Scientist: The target is a minor tail protein: MATASAVVTRRGNDSFRGLFSDTWAVKCTLNPGSLADGVGETDDVTVPGVALGDMVIGASLGVDLVGITVTGYVSAADTVKFRIQNESGSTVDLASSTMRLVVVRMV

The starting nanobody, numbered sequentially, is: EVQLVESGGGLVQAGGSLRLFCAASGFTLRNQFMAWLRQAPGKRREWVALINTADIIMYADSVKDRFTISRDNAKNTVSLQMNSLKPEDTAIYFCARLTLDLELLWGQGTQVTVSS

Co-folded model of the target and the binder:
Amino acid sequence: MATASAVVTRRGNDSFRGLFSDTWAVKCTLNPGSLADGVGETDDVTVPGVALGDMVIGASLGVDLVGITVTGYVSAADTVKFRIQNESGSTVDLASSTMRLVVVRMV
Amino acid sequence: EVQLVESGGGLVQAGGSLRLFCAASGFTLRNQFMAWLRQAPGKRREWVALINTADIIMYADSVKDRFTISRDNAKNTVSLQMNSLKPEDTAIYFCARLTLDLELLWGQGTQVTVSS
């Protein structure tokens, strides 16, 4: 699975009425290619400033996932891992698209 | 039009239990980041529990092991089971949705009062 360089936007505290101290909006180009049923792939994106304990609230692609799931988590300082997993019952070949992923730090 | 409506609040004695519901209309809760927050009089709003788009859950330390967030996709609701309630849990409880475009939707809130 190939990714282009991520574009990361970090926003400070109080932007969300005291819910988060920081947010990171991450965009990167992702080409998952063909995934057989039961197959998944994991890859990394560099997100400067994230730390263990920060939460990925979700991720999306700019295409219909057709039963594929996308999940993410902070795996180390400055590093977010994300996994694309196909449990749909069929082989799925997703088009290249922009992944959007958001990390938050809870106050 | 999209809305969140909280319900299930009320008066309860300390040590008791209460279940809050957040009903969504105009959108599907499936795969949405949802949170419960609360605000006591004269205090800042604080987060309580959250469930991300992949059903990964976090709790604030003050409610850990007492509160349980859950999502019911069939009913299009998120709920908060609150056990072992304390007077300091007295607050207005809000449901919120955050999109990946960083747009917040808030409910109007439901009052929870815990008496000793």

Colleague: All structures and binding effects here are computed, not measured.

Scientist: Does M58R, in the binder's CDR2, weaken or strengthen the association?

Colleague: It is predicted to strengthen it, making this mutant the current lead. Arginine keeps methionine's contact with target Met55 and adds a hydrogen bond to the Gly53 backbone, which may explain the gain.

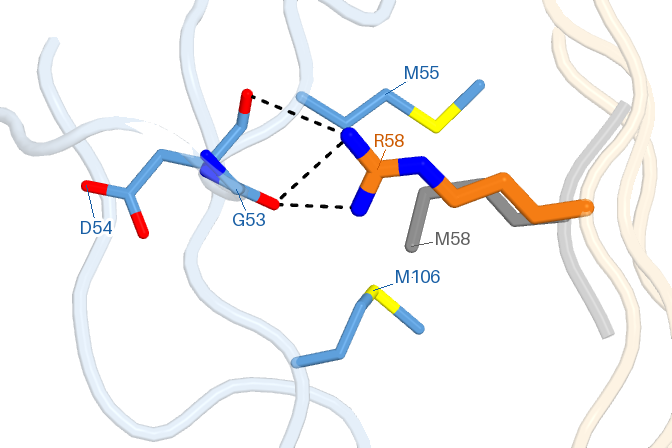
M58R near target Gly53 and Met55, with the old side chain gray, the new one orange and target residues blue. The close-ups each come from a single predicted structure, whose polar contacts are dashed; the discussion ignores those that don't recur across predictions.

Scientist: Which direction does binding move with L98V in CDR3?

Colleague: Upward, by prediction, so the mutation stays. Leucine touches target Phe16, Phe20 and Ile57, while valine reaches only Phe20. Binder Trp47 gains a hydrogen bond to the target's Val107 backbone, so the smaller residue may let the nanobody settle better.

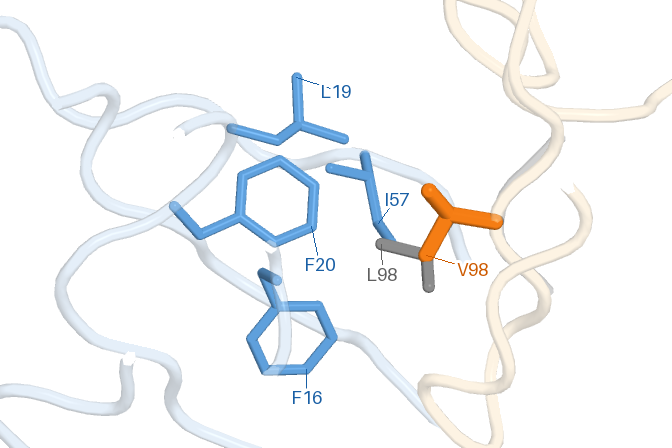
L98V beside target Phe16, Phe20 and Ile57.

Scientist: What would you expect N52R, in CDR2, to do to binding?

Colleague: Probably weaken it greatly. Asparagine rests against target Met55 and Ile57 and hydrogen-bonds to the Val56 backbone. The mutant cannot be placed reliably, perhaps because a long, charged side chain does not fit against that strand.

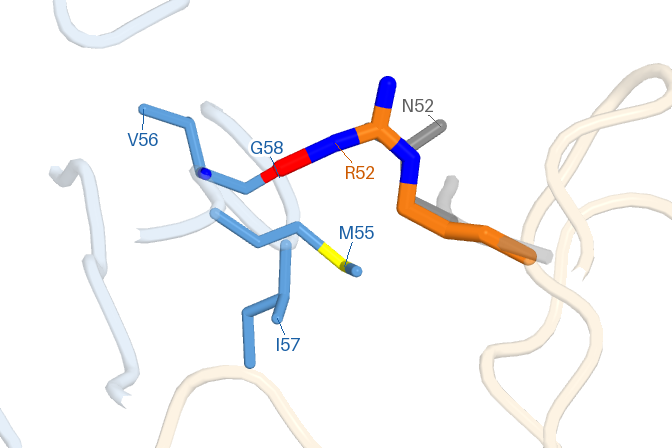
N52R beside target Met55, Val56 and Ile57.

Scientist: Should L50M, also in CDR2, go into the current lead?

Colleague: No, it is predicted to undermine binding. Both residues touch target Met106, but methionine trades Met55 for Phe20. Branched leucine may fill this hydrophobic patch better.

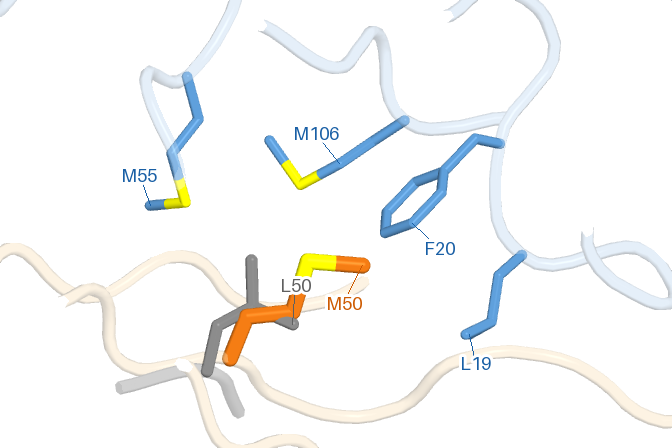
L50M among target Phe20, Met55 and Met106.

Scientist: Does A35T in CDR1 loosen or tighten the association?

Colleague: It loosens it in the model. Alanine only grazes target Leu19, whereas threonine presses against it. Extra bulk or polarity may be unwelcome there.

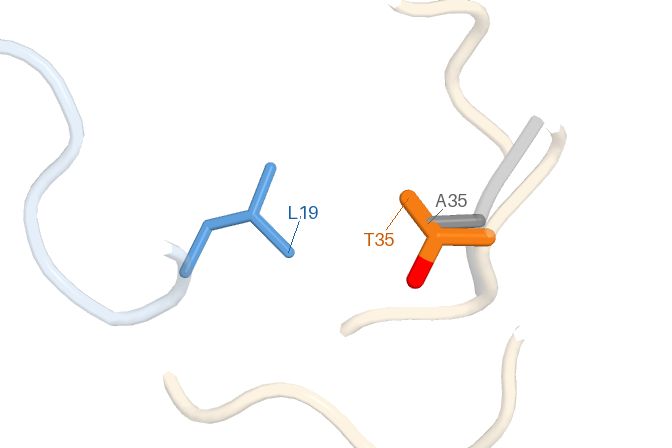
A35T next to target Leu19.

Scientist: Which way does binding go with N52V and A54Q together in CDR2?

Colleague: Downward, by prediction. Valine keeps target Ile57 but loses Met55 and the Val56 hydrogen bond, while glutamine gives up alanine's contact with target Thr71. Binder Thr53 also loses its backbone pairing with target Ile57 and its contact with Gly58. Neither mutation can be blamed alone.

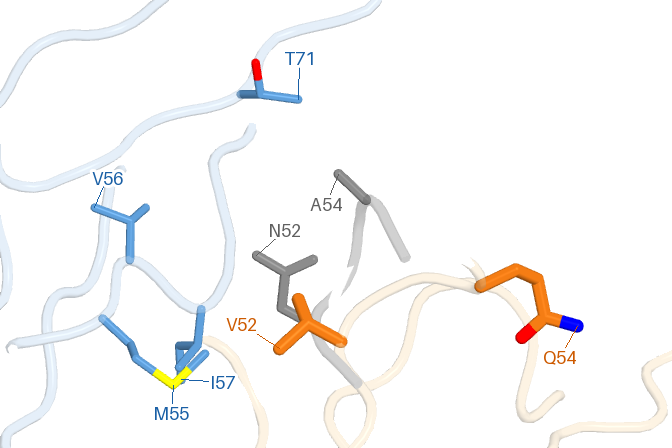
N52V and A54Q with target Met55, Val56, Ile57 and Thr71.

Scientist: What do you expect from F33Y in CDR1 plus I56L in CDR2?

Colleague: Much weaker predicted binding, with no dependable docked arrangement. In the current lead, Phe33 lies against target Phe20 and Ile57, and binder Ile56 just brushes target Met55. Burying tyrosine's hydroxyl could be costly, but the two effects cannot be separated.

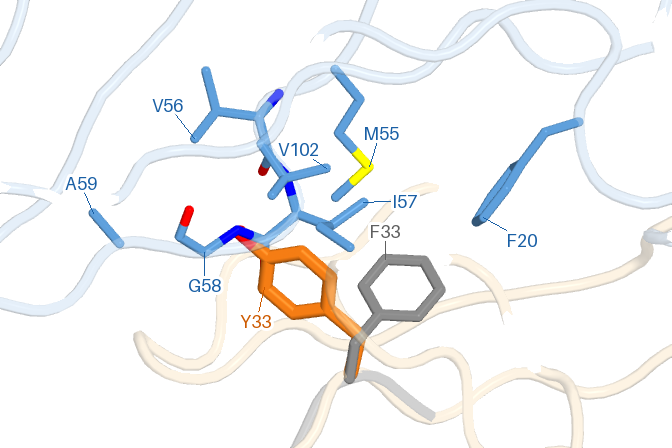
F33Y, laid onto the current lead's pose, near target Phe20 and Ile57.

Scientist: Is L102F, in CDR3, worth carrying forward?

Colleague: No, computed binding falls sharply. Phenylalanine keeps leucine's contacts with target Phe16, Thr23 and Val102 and adds Ala25, so the contacts do not explain the drop.

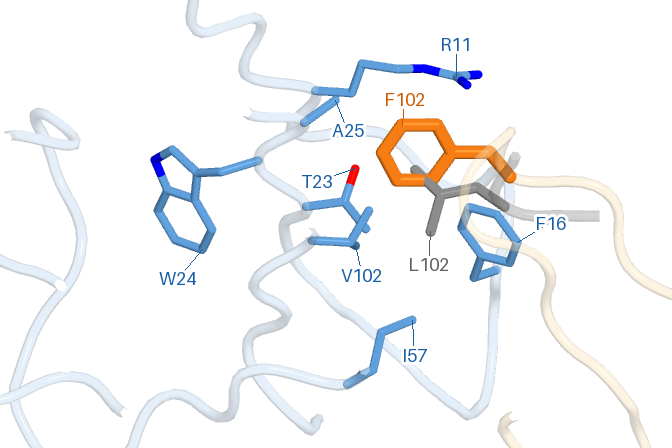
L102F among target Phe16, Thr23, Ala25 and Val102.

Scientist: Does L100F, in the same loop, weaken or strengthen binding?

Colleague: It is predicted to weaken it greatly. Leucine lies along the target strand from Ile57 to Ser60 and touches Val102. The mutant gains a backbone hydrogen bond to target Arg100 but loses Ile57 and Val102, suggesting that a flat ring fits this surface poorly.

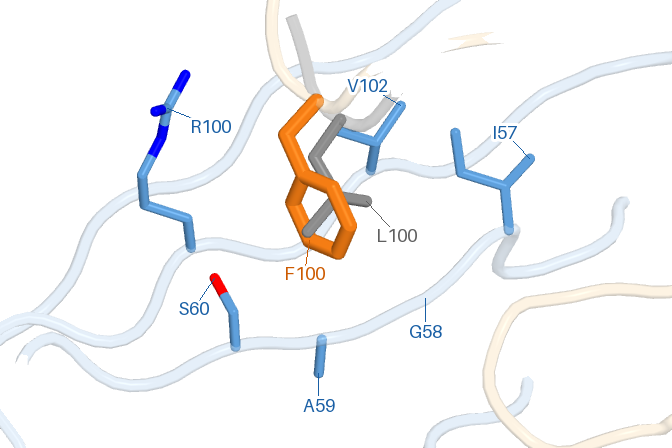
L100F with target Ile57 to Ser60, Arg100 and Val102.

Scientist: Where does binding move with L100S?

Colleague: Far downward in the model, which finds no convincing placement. Small, polar serine presumably cannot replace leucine's hydrophobic cover of that strand.

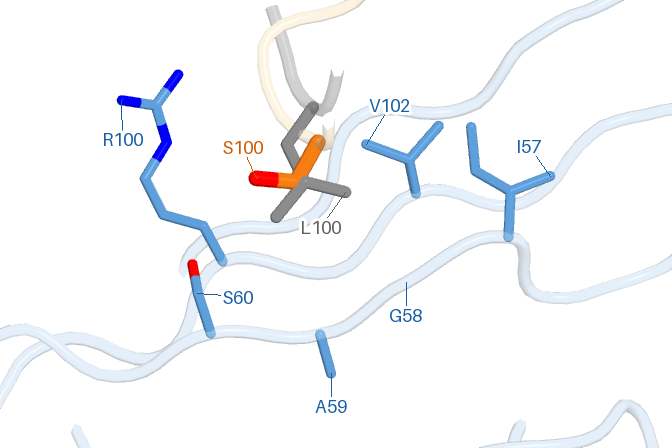
L100S with target Ile57 to Ser60 and Val102.

Scientist: What would you expect from A35N in CDR1?

Colleague: A large predicted loss. Like alanine, asparagine skims target Leu19, and it also brushes Met106. Binder Trp47 and Arg58 lose their hydrogen bonds to target Val107 and Gly53, so a larger polar residue may unsettle its surroundings.

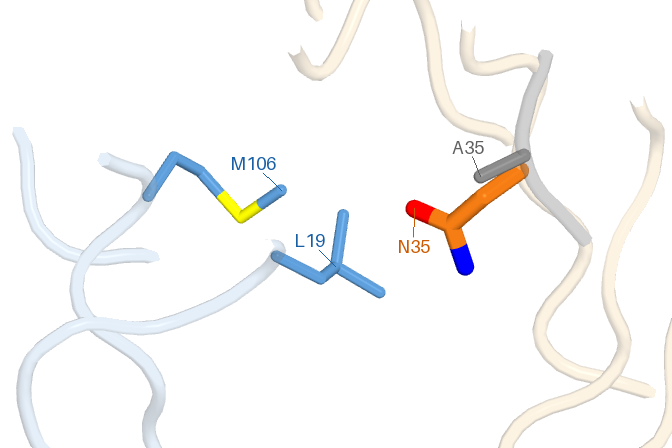
A35N near target Leu19 and Met106.

Scientist: Should N52W in CDR2 and L100I in CDR3 go in together?

Colleague: No, the pair is predicted to undermine binding. Tryptophan touches target Ile57 and Gly58 but forfeits Met55 and the Val56 hydrogen bond, while isoleucine retains only Gly58 and Ala59. Binder Thr53 again loses its backbone pairing and its contact with target Gly58. Either mutation could be responsible.

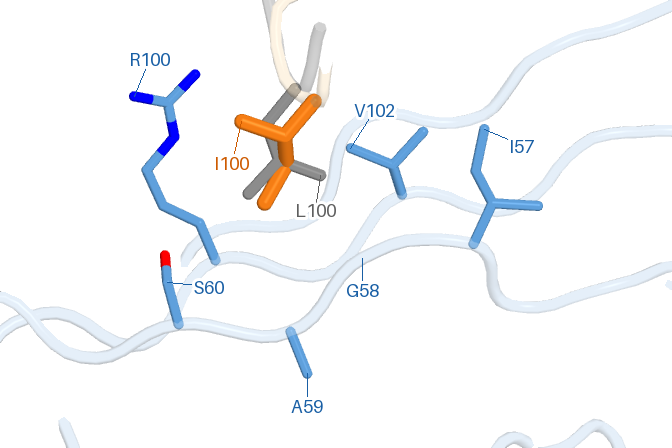
L100I with target Ile57 to Ser60 and Val102.

Scientist: Do R58L in CDR2 and L100K in CDR3 weaken or strengthen the association?

Colleague: They weaken it severely by prediction, leaving no trustworthy complex. Leucine cannot make arginine's hydrogen bond to target Gly53, and lysine would bring charge to a hydrophobic spot near target Arg100. Both are plausible causes.

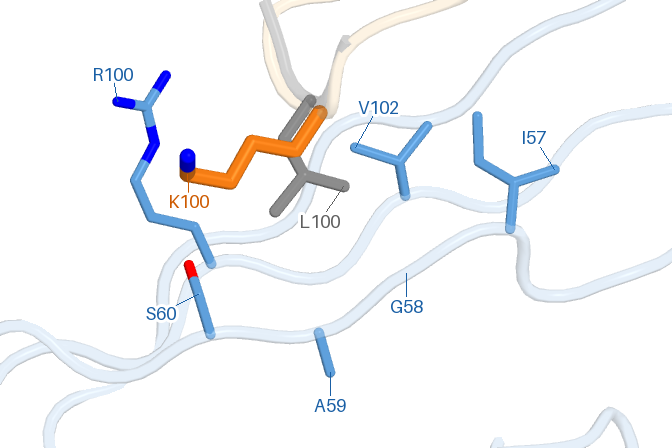
L100K near target Ile57, Arg100 and Val102.

Scientist: Which direction does binding take with F33V in CDR1 and A54N in CDR2?

Colleague: Upward in the model, and this mutant becomes the current lead. Valine keeps target Ile57 but releases Phe20, while asparagine, like alanine, touches Thr71. Binder Leu50 now reaches target Phe20, and binder Ala35 settles against target Leu19, though binder Leu100 loses target Ile57. This repacking may explain the gain, which belongs to the pair.

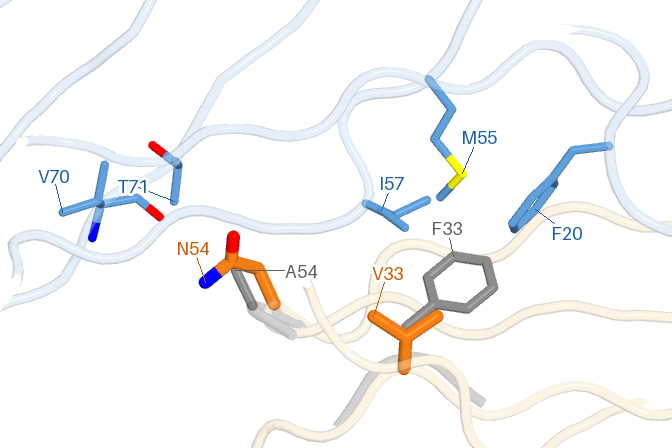
F33V and A54N with target Phe20, Ile57 and Thr71.

Scientist: What, if anything, would R30A in CDR1 do?

Colleague: Probably nothing. Predicted binding is about the same, and neither residue makes lasting contact with the target. The current lead keeps arginine.

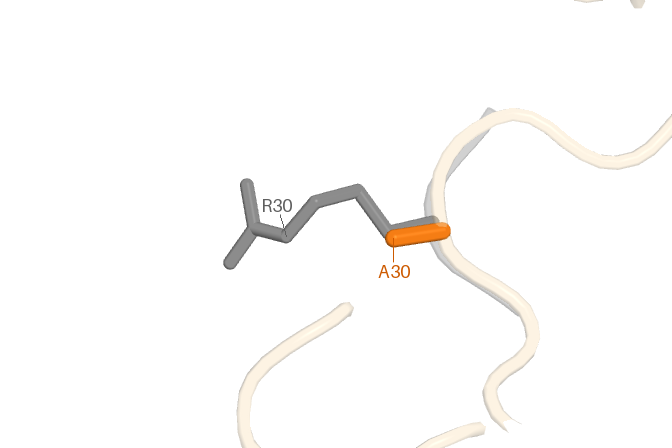
R30A, with no target residue close enough to draw.

Scientist: Should M34A, also in CDR1, be included?

Colleague: It is optional, since modelled binding seems unaffected. Neither side chain engages the target consistently, and methionine stays.

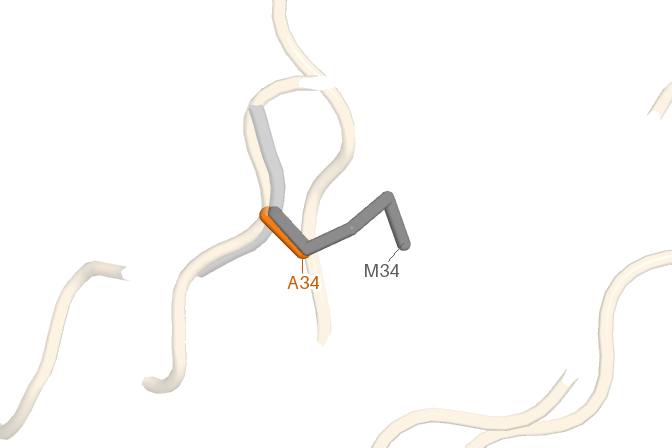
M34A, with no target residue within drawing range.

Scientist: Does N52L in CDR2 loosen or tighten binding?

Colleague: It is predicted to loosen it greatly. Leucine keeps target Ile57 but loses Met55 and the Val56 hydrogen bond. Binder Leu50 leaves target Phe20 and Met55, and binder Thr53 loses its backbone pairing. Since leucine is close to asparagine in size, the amide probably anchors this loop.

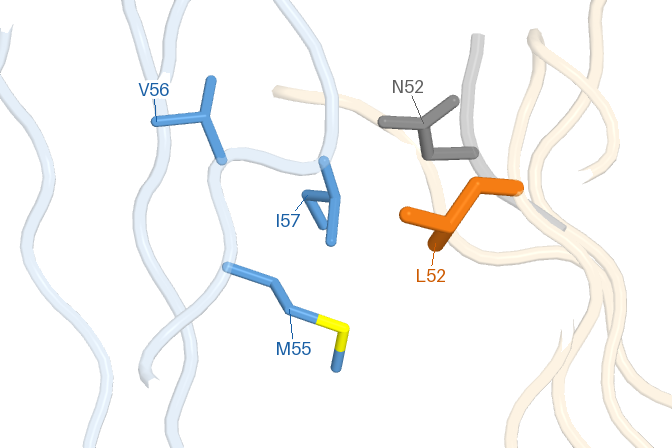
N52L beside target Met55, Val56 and Ile57.

Scientist: Which way does binding move with R58K in CDR2?

Colleague: The prediction stays about flat, so arginine remains. Both touch target Met55, and lysine makes the Gly53 backbone hydrogen bond that arginine no longer shows in the current lead. Either long, positive side chain seems to serve.

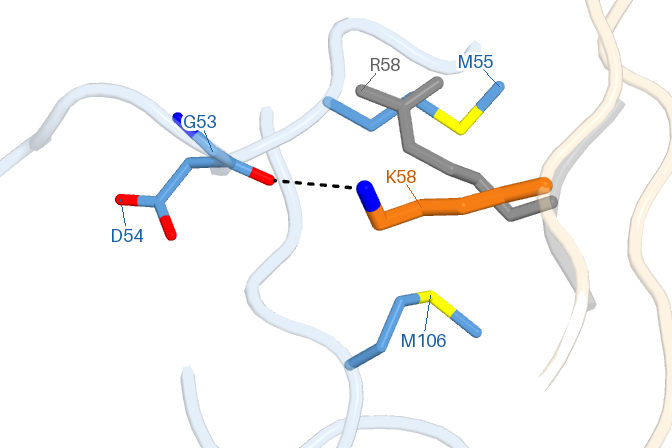
R58K near target Gly53 and Met55.

Scientist: Which design is best overall?

Colleague: The one carrying F33V, A54N, M58R and L98V, predicted to bind far better than the start, with a confidently modelled interface: EVQLVESGGGLVQAGGSLRLFCAASGFTLRNQVMAWLRQAPGKRREWVALINTNDIIRYADSVKDRFTISRDNAKNTVSLQMNSLKPEDTAIYFCARVTLDLELLWGQGTQVTVSS

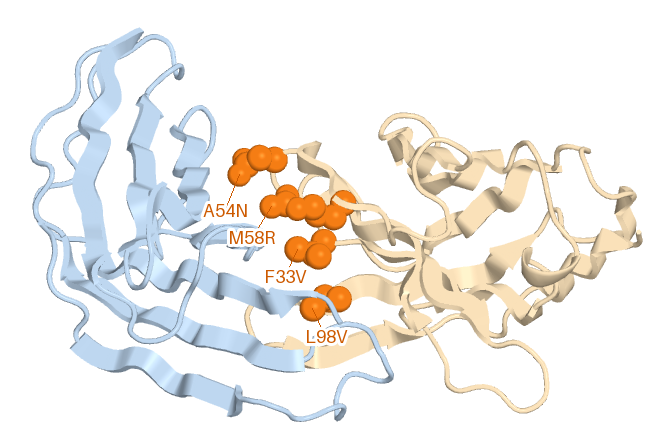
The final complex, with the target pale blue, the binder pale orange and side chains changed from the start as orange spheres.

Scientist: So what does this target want from a binder?

Colleague: The predictions favor closely fitted hydrophobic side chains combined with hydrogen bonds to the target's backbone. In CDR2, that means Asn52 and Thr53 holding the target strand at Val56 and Ile57, leucine at 50, and arginine or lysine at 58. In CDR3, they favor valine at 98 against target Phe20, and leucines at 100 and 102 around target Val102. Binder Val33 and Asn54 help as a pair. The framework's Trp47, untested here, covers target Leu19 and Met106.

On the binder, the predictions argue against replacing Asn52, putting phenylalanine at 100 or 102, making 100 polar, or swapping Ala35 for a larger polar residue. Positions 30 and 34 tolerate alanine. Fit appears to matter more than extra contacts.